Tuning a nanobody against an Allomuricauda HPt domain-containing protein

Target sequence: MATKITIQQFESQLKNAEQPFDIKNLLTECMGQVALLEELIRLFKQNVLEFIGNLKVHLTNEDMKGLAFACHKMKSGIKMMKAHGLLQIVEQIDLESKTGKDLKHLNFLYNHFIDEYSRLEKQIDRECDEMKNQ

Starting nanobody: EVQLVESGGGLVQPGGSLRLSCAASGSISNIWLMAWYRQAPGKGRELVAGITIRGRTAYADSVKGRFTISRDNAKNTLYLQMNSLRPEDTAVYYCAFIDFLADPGSGGRYWGQGTLVTVSS

Co-folded model of the target and the binder:
Amino acid sequence: MATKITIQQFESQLKNAEQPFDIKNLLTECMGQVALLEELIRLFKQNVLEFIGNLKVHLTNEDMKGLAFACHKMKSGIKMMKAHGLLQIVEQIDLESKTGKDLKHLNFLYNHFIDEYSRLEKQIDRECDEMKNQ
Amino acid sequence: EVQLVESGGGLVQPGGSLRLSCAASGSISNIWLMAWYRQAPGKGRELVAGITIRGRTAYADSVKGRFTISRDNAKNTLYLQMNSLRPEDTAVYYCAFIDFLADPGSGGRYWGQGTLVTVSS
Repeated sequence: MATKITIQQFESQLKNAEQPFDIKNLLTECMGQVALLEELIRLFKQNVLEFIGNLKVHLTNEDMKGLAFACHKMKSGIKMMKAHGLLQIVEQIDLESKTGKDLKHLNFLYNHFIDEYSRLEKQIDRECDEMKNQ
Repeated sequence: EVQLVESGGGLVQPGGSLRLSCAASGSISNIWLMAWYRQAPGKGRELVAGITIRGRTAYADSVKGRFTISRDNAKNTLYLQMNSLRPEDTAVYYCAFIDFLADPGSGGRYWGQGTLVTVSS
């Protein structure tokens, strides 16, 4: 069985494995084109908010297949954004929805995703502003 | 849920022109970038040109000023007009639609089969 870790172990792993987000790495993949980067960020923010809403519905309905499906689809966009901290959380939600059905753990991961997204969104906005003032 | 079919490749002399087409079917509401990539023998696949849903365009430095990406107002065909072609443009050209949300099994990108462009005297 793929290992299910304690909340404390998960938090430690996330903190230690989290790679710093750096918008300049994304700009390089966009061929240096700010227009492509801005569109990517717009889609990211829009889709994360939809994802958060969809997960809340799935958690309320205890719909484990819905959780897993949403997580699987969202990984593509999170990987495009190089949002490694969010990716780890989504992978844990996906794993839990398939293996344990522990609603307490799933709700913890859901709230943790929201907190990490809020932090990342502020970082993205700050770094975009710094880039434009150069 | 997007299917892509490329056409327009062929053999052309240096300085010549080709127009590649990519017919797309399906929904594009979550697509970040509609793009042309190319892969020369023994090299990795590289982004050549892209256009967003809102019409913003971007080009690799190696093709800027010679290639033009566009799409039909009907929104289901992507074009690459290639002018002033050089031998180093020889490659298999792939149409790609990059989906921010992957369908199961798609891997986040929809690819065409590729069309060969050969620039040789």

The site is mostly helical. Target L36, L40, L43, F44 and M80 offer nonpolar surface, alongside charged residues such as E39, R42 and K73. At the start, binder W32 in CDR1 and F100 in CDR3 both lie against target L40 and L43, while CDR2 meets the region around target A35 and E39. Residues are numbered sequentially along each chain, not by an antibody scheme. All structures and binding effects here are inferred by computation, not measured.

1. Q: What does L101Y in CDR3 do? A: It ranks far worse than the starting design. Leucine rests against target N47, K73 and M74, whereas the tyrosine variant cannot be placed reliably. The larger, rigid ring may fit poorly there, and L101 stays.

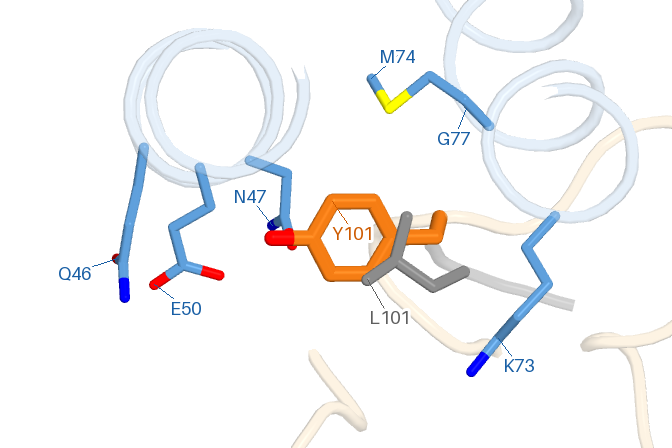
L101Y laid onto the earlier pose, with the old side chain gray, the new one orange, and nearby target residues, including N47, K73 and M74, blue. These views use one predicted model apiece and draw its polar contacts as dashes; the description keeps to bonds found in a majority of the models.

2. Q: How does D99S in CDR3 compare with the start? A: It ranks better and becomes the running best. A backbone hydrogen bond to target S76 gives way to a glancing contact with target M80, and binder D103 loses its salt bridge to target K73. These contacts do not explain the gain.

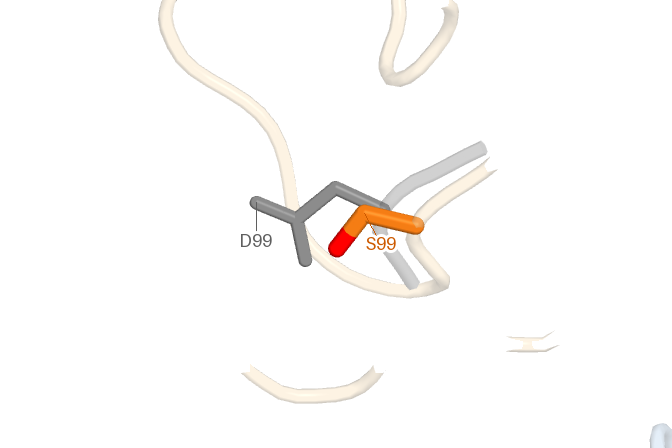
D99S, with no target residue close enough to draw.

3. Q: What follows from R56K in CDR2? A: The ranking is about level, so R56 stays. Both side chains touch target A35, but lysine lacks arginine's salt bridge to target E38, which suggests that the bridge contributes little.

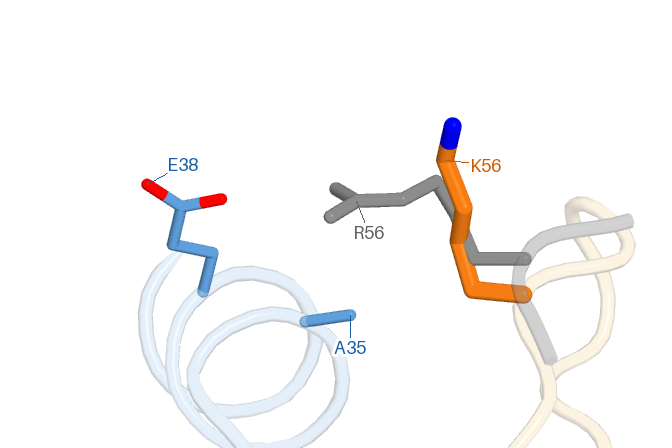
R56K beside target A35 and E38.

4. Q: What about R56N at the same position? A: The modelled interface improves, and N56 joins S99 in the running best. Asparagine keeps the contact with target A35 and gives up the bridge to E38, while binder T52 gains contact with target L36. A shorter polar side chain may let CDR2 settle against this helix.

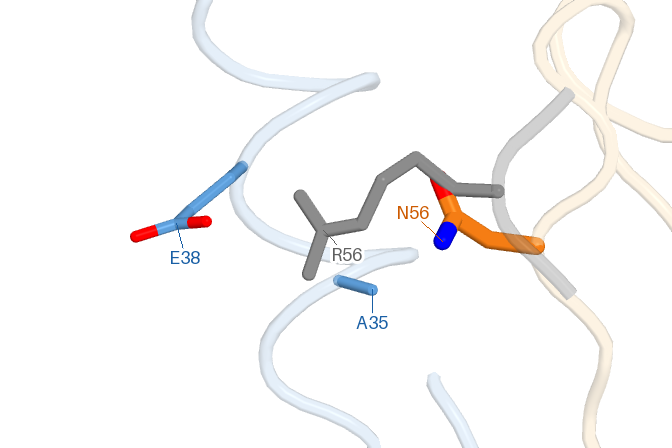
R56N beside target A35 and E38.

5. Q: How does L101R in CDR3 fare? A: It ranks far lower than the running best and is dropped. In place of leucine's packing against target N47 and M74, arginine hydrogen-bonds to N47 and forms a salt bridge with target E50. However, it puts positive charge against target K73, and binder A102 loses its backbone hydrogen bond to that lysine. Repulsion and the lost bond plausibly outweigh the new pairings.

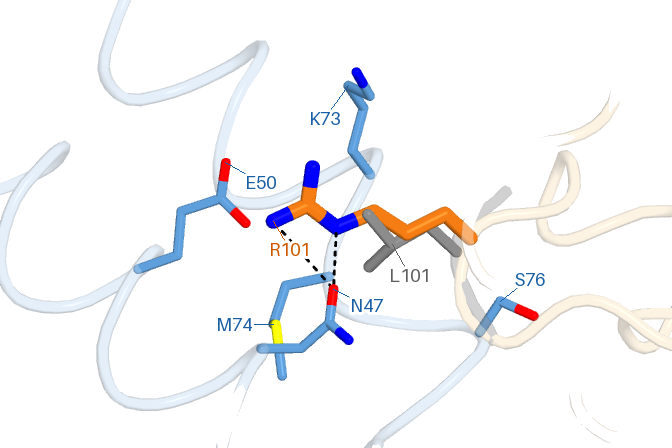
L101R among target N47, E50, K73 and M74.

6. Q: What is the effect of F100Y in CDR3? A: The modelled interface deteriorates sharply, so F100 stays. Phenylalanine nestles among target L40, L43, F44, N47, M74, G77 and M81, with a backbone hydrogen bond to G77. Tyrosine picks up target M80 but loses that bond and the contacts with L43, F44, M74 and M81. Binder R54 also loses its salt bridge to target E39. The added hydroxyl probably suits this largely nonpolar pocket poorly.

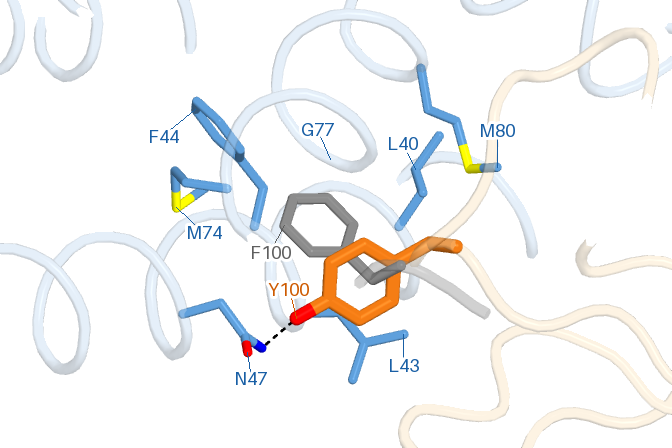
F100Y among target L40, L43, F44, N47, G77 and M80.

7. Q: And F100H? A: This mutation ranks far worse and is discarded. No dependable pose emerges, so its contacts are unknown. A smaller, more polar ring is probably a poor substitute for phenylalanine against target L40, L43 and F44.

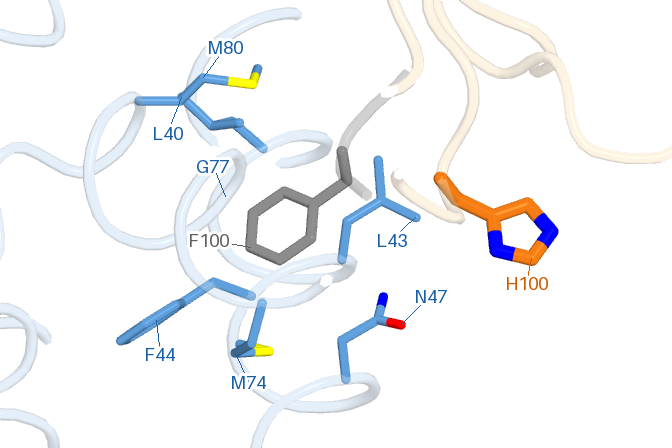
F100H laid onto the earlier pose, near target L40, L43, F44 and G77.

8. Q: Where does S99F in CDR3 rank? A: About level with the running best, which keeps S99. Serine grazes target S76 and M80, and phenylalanine only brushes M80. The backbones of binder F100 and A102 gain hydrogen bonds to target S76, while A102 loses its bond to target K73 and binder T52 leaves target L36. These shifts may offset one another.

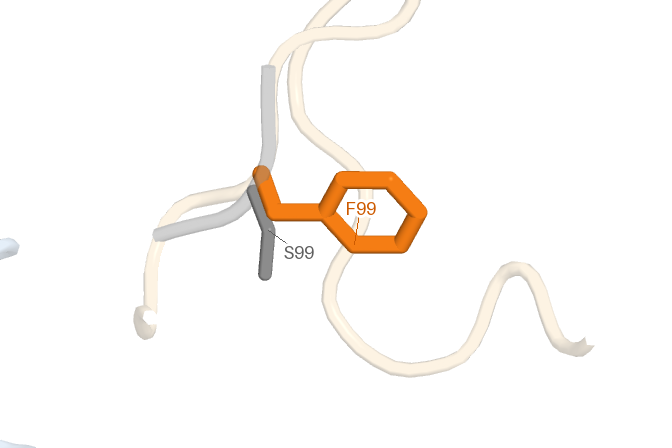
S99F, with no target residue near enough to show.

9. Q: What does W32R in CDR1 bring? A: It ranks far lower and is set aside. Tryptophan spans target C30, E39, L40, L43 and M80 and hydrogen-bonds to the backbone of L36. The arginine variant has no trustworthy placement; a flexible, charged chain presumably cannot replace that broad ring.

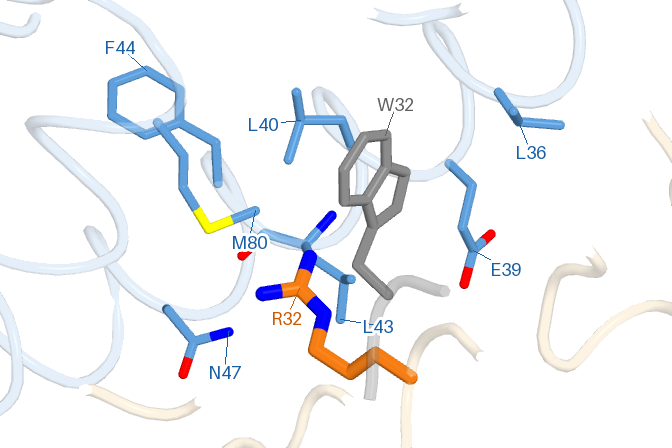
W32R overlaid on the earlier pose, near target L36, E39, L40, L43 and M80.

10. Q: How does the design respond to G107D in CDR3? A: Its rank hardly moves, and G107 stays. Glycine's backbone hydrogen bond to target S76 becomes a faint touch, while binder R54 gains packing against target E39. That hydrogen bond appears dispensable.

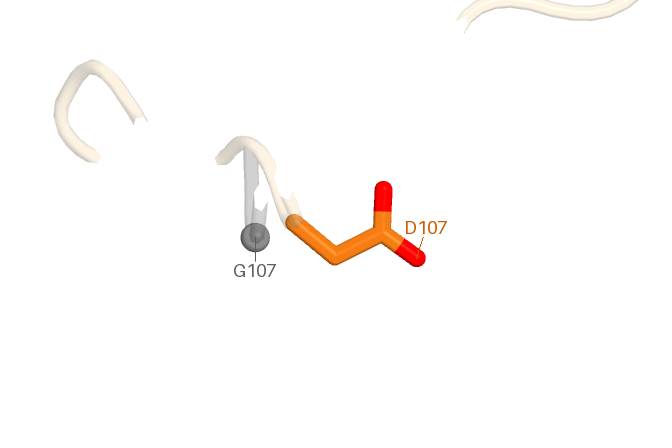
G107D, with no target residue within drawing range.

11. Q: What happens with W32T in CDR1? A: The modelled interface deteriorates greatly, so W32 remains. The variant cannot be positioned with confidence. Threonine is likely too small to cover the surface that tryptophan occupies across target C30, L40, L43 and M80.

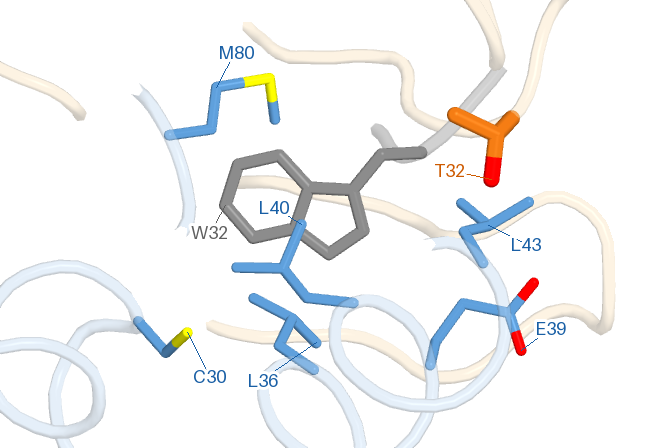
W32T laid onto the earlier pose, near target C30, L36, L40, L43 and M80.

12. Q: How does N56D in CDR2 compare? A: It ranks about the same, and N56 is retained. Aspartate touches target A35 as asparagine does, and binder R54 adds packing against target E39. At this side-chain size, a negative charge seems to matter little.

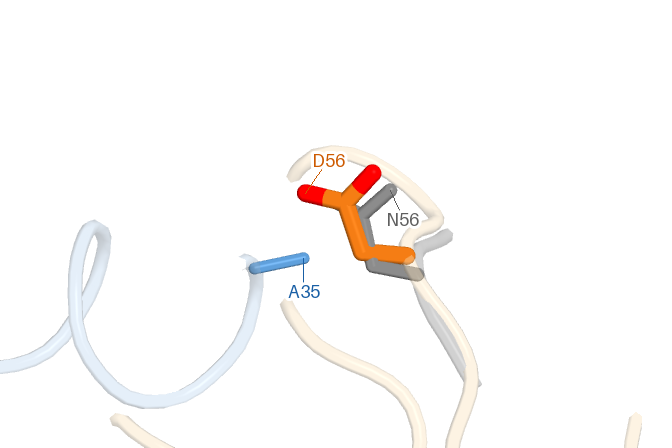
N56D beside target A35.

13. Q: What about N56L? A: It ranks lower and is not kept. Leucine still meets target A35, but binder T52 loses the contact with target L36 gained in step 4. This fits the inference that a short polar residue here helps seat the loop.

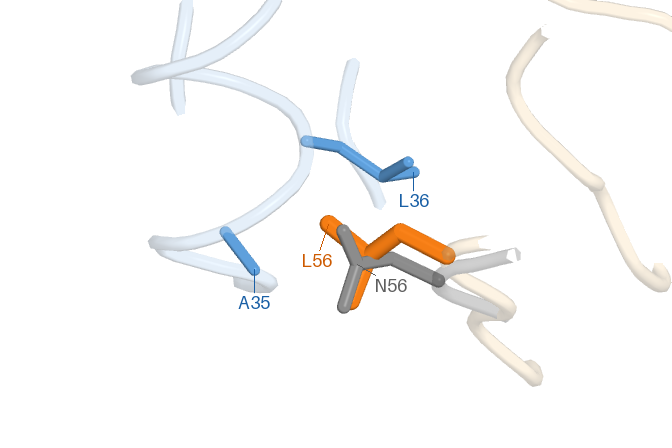
N56L beside target A35 and L36.

14. Q: What comes of L101E in CDR3? A: It ranks higher, and E101 joins S99 and N56 in the running best. Leucine's packing against target N47, K73 and M74 is exchanged for a salt bridge with K73. The backbone of binder A102 switches its hydrogen bond from target K73 to S76, and binder F100 loses target M74 and its backbone bond to G77. Binder R54 and A58 gain packing against target E39 and M31, respectively. Set beside tyrosine and arginine, glutamate suggests that this spot favors moderate size and a charge complementary to target K73.

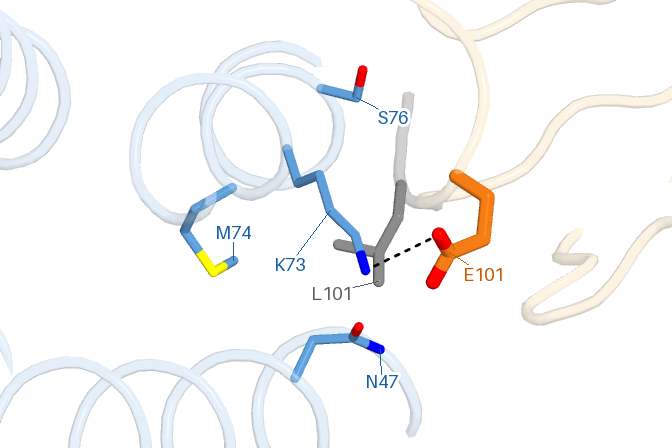
L101E among target N47, K73, M74 and S76.

15. Q: How does A102F in CDR3 fare? A: It ranks far worse, so A102 stays. The ring lies against target H72, K73 and S76, but alanine's backbone hydrogen bond to S76 disappears. In CDR2, binder T52 and A58 lose target L36 and M31, respectively, and binder R54 loses its bridge to target E39. The added bulk may tilt the nanobody away from that side of the site.

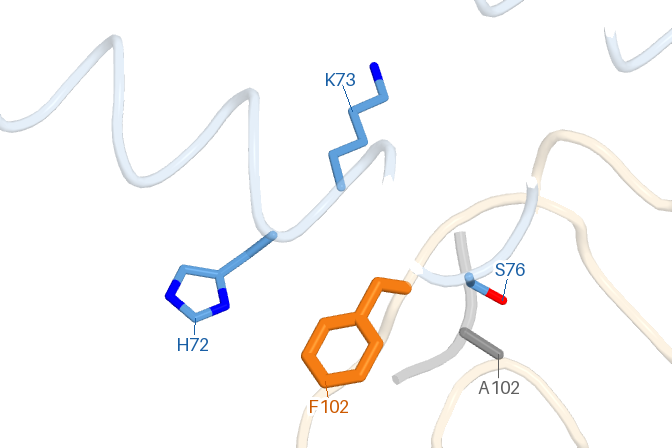
A102F beside target H72, K73 and S76.

16. Q: What does F100L in CDR3 do? A: It ranks worse, and F100 stays. Leucine still touches target L43, F44, G77 and M80 but no longer reaches L40 or N47. Binder A58 also leaves target M31, and binder D103 loses a hydrogen bond to target H72. Leucine seems to match the pocket's nonpolar character while filling it less fully.

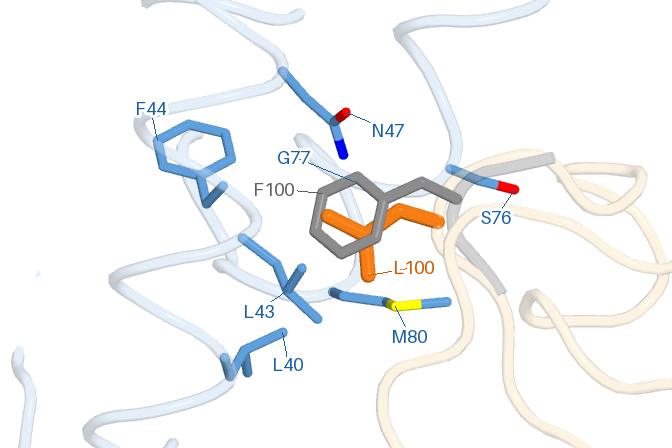
F100L among target L40, L43, F44, N47, G77 and M80.

The best design overall carries R56N, D99S and L101E. It ranks far better than the start, and its interface is predicted with confidence.

Final sequence: EVQLVESGGGLVQPGGSLRLSCAASGSISNIWLMAWYRQAPGKGRELVAGITIRGNTAYADSVKGRFTISRDNAKNTLYLQMNSLRPEDTAVYYCAFISFEADPGSGGRYWGQGTLVTVSS

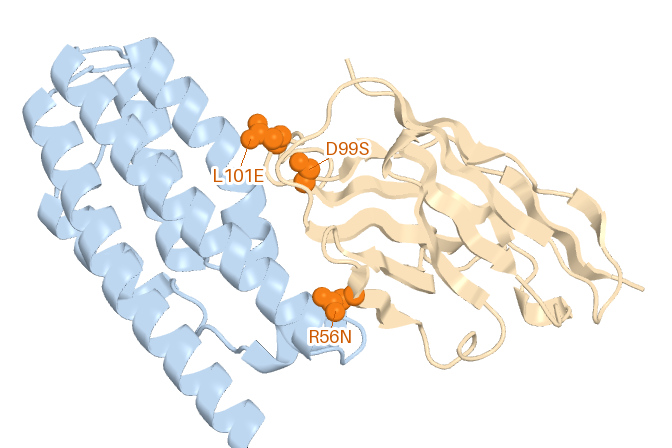
The final complex, with the target pale blue, the binder pale orange, and the side chains from R56N, D99S and L101E as orange spheres.

The predictions favor an interface carried by binder W32 and F100: a broad tryptophan ring and an unsubstituted phenyl ring against the nonpolar surface around target L40 and L43. Around them, they favor glutamate at binder position 101 to pair with target K73, a small alanine at 102, and a short polar residue, asparagine or aspartate, at 56. Binder position 99 does better with serine than aspartate and also accepts phenylalanine, while 107 tolerates aspartate. They disfavor arginine or threonine at 32, more polar rings or the smaller leucine at 100, tyrosine or arginine at 101, a bulky ring at 102, and leucine or long basic side chains at 56.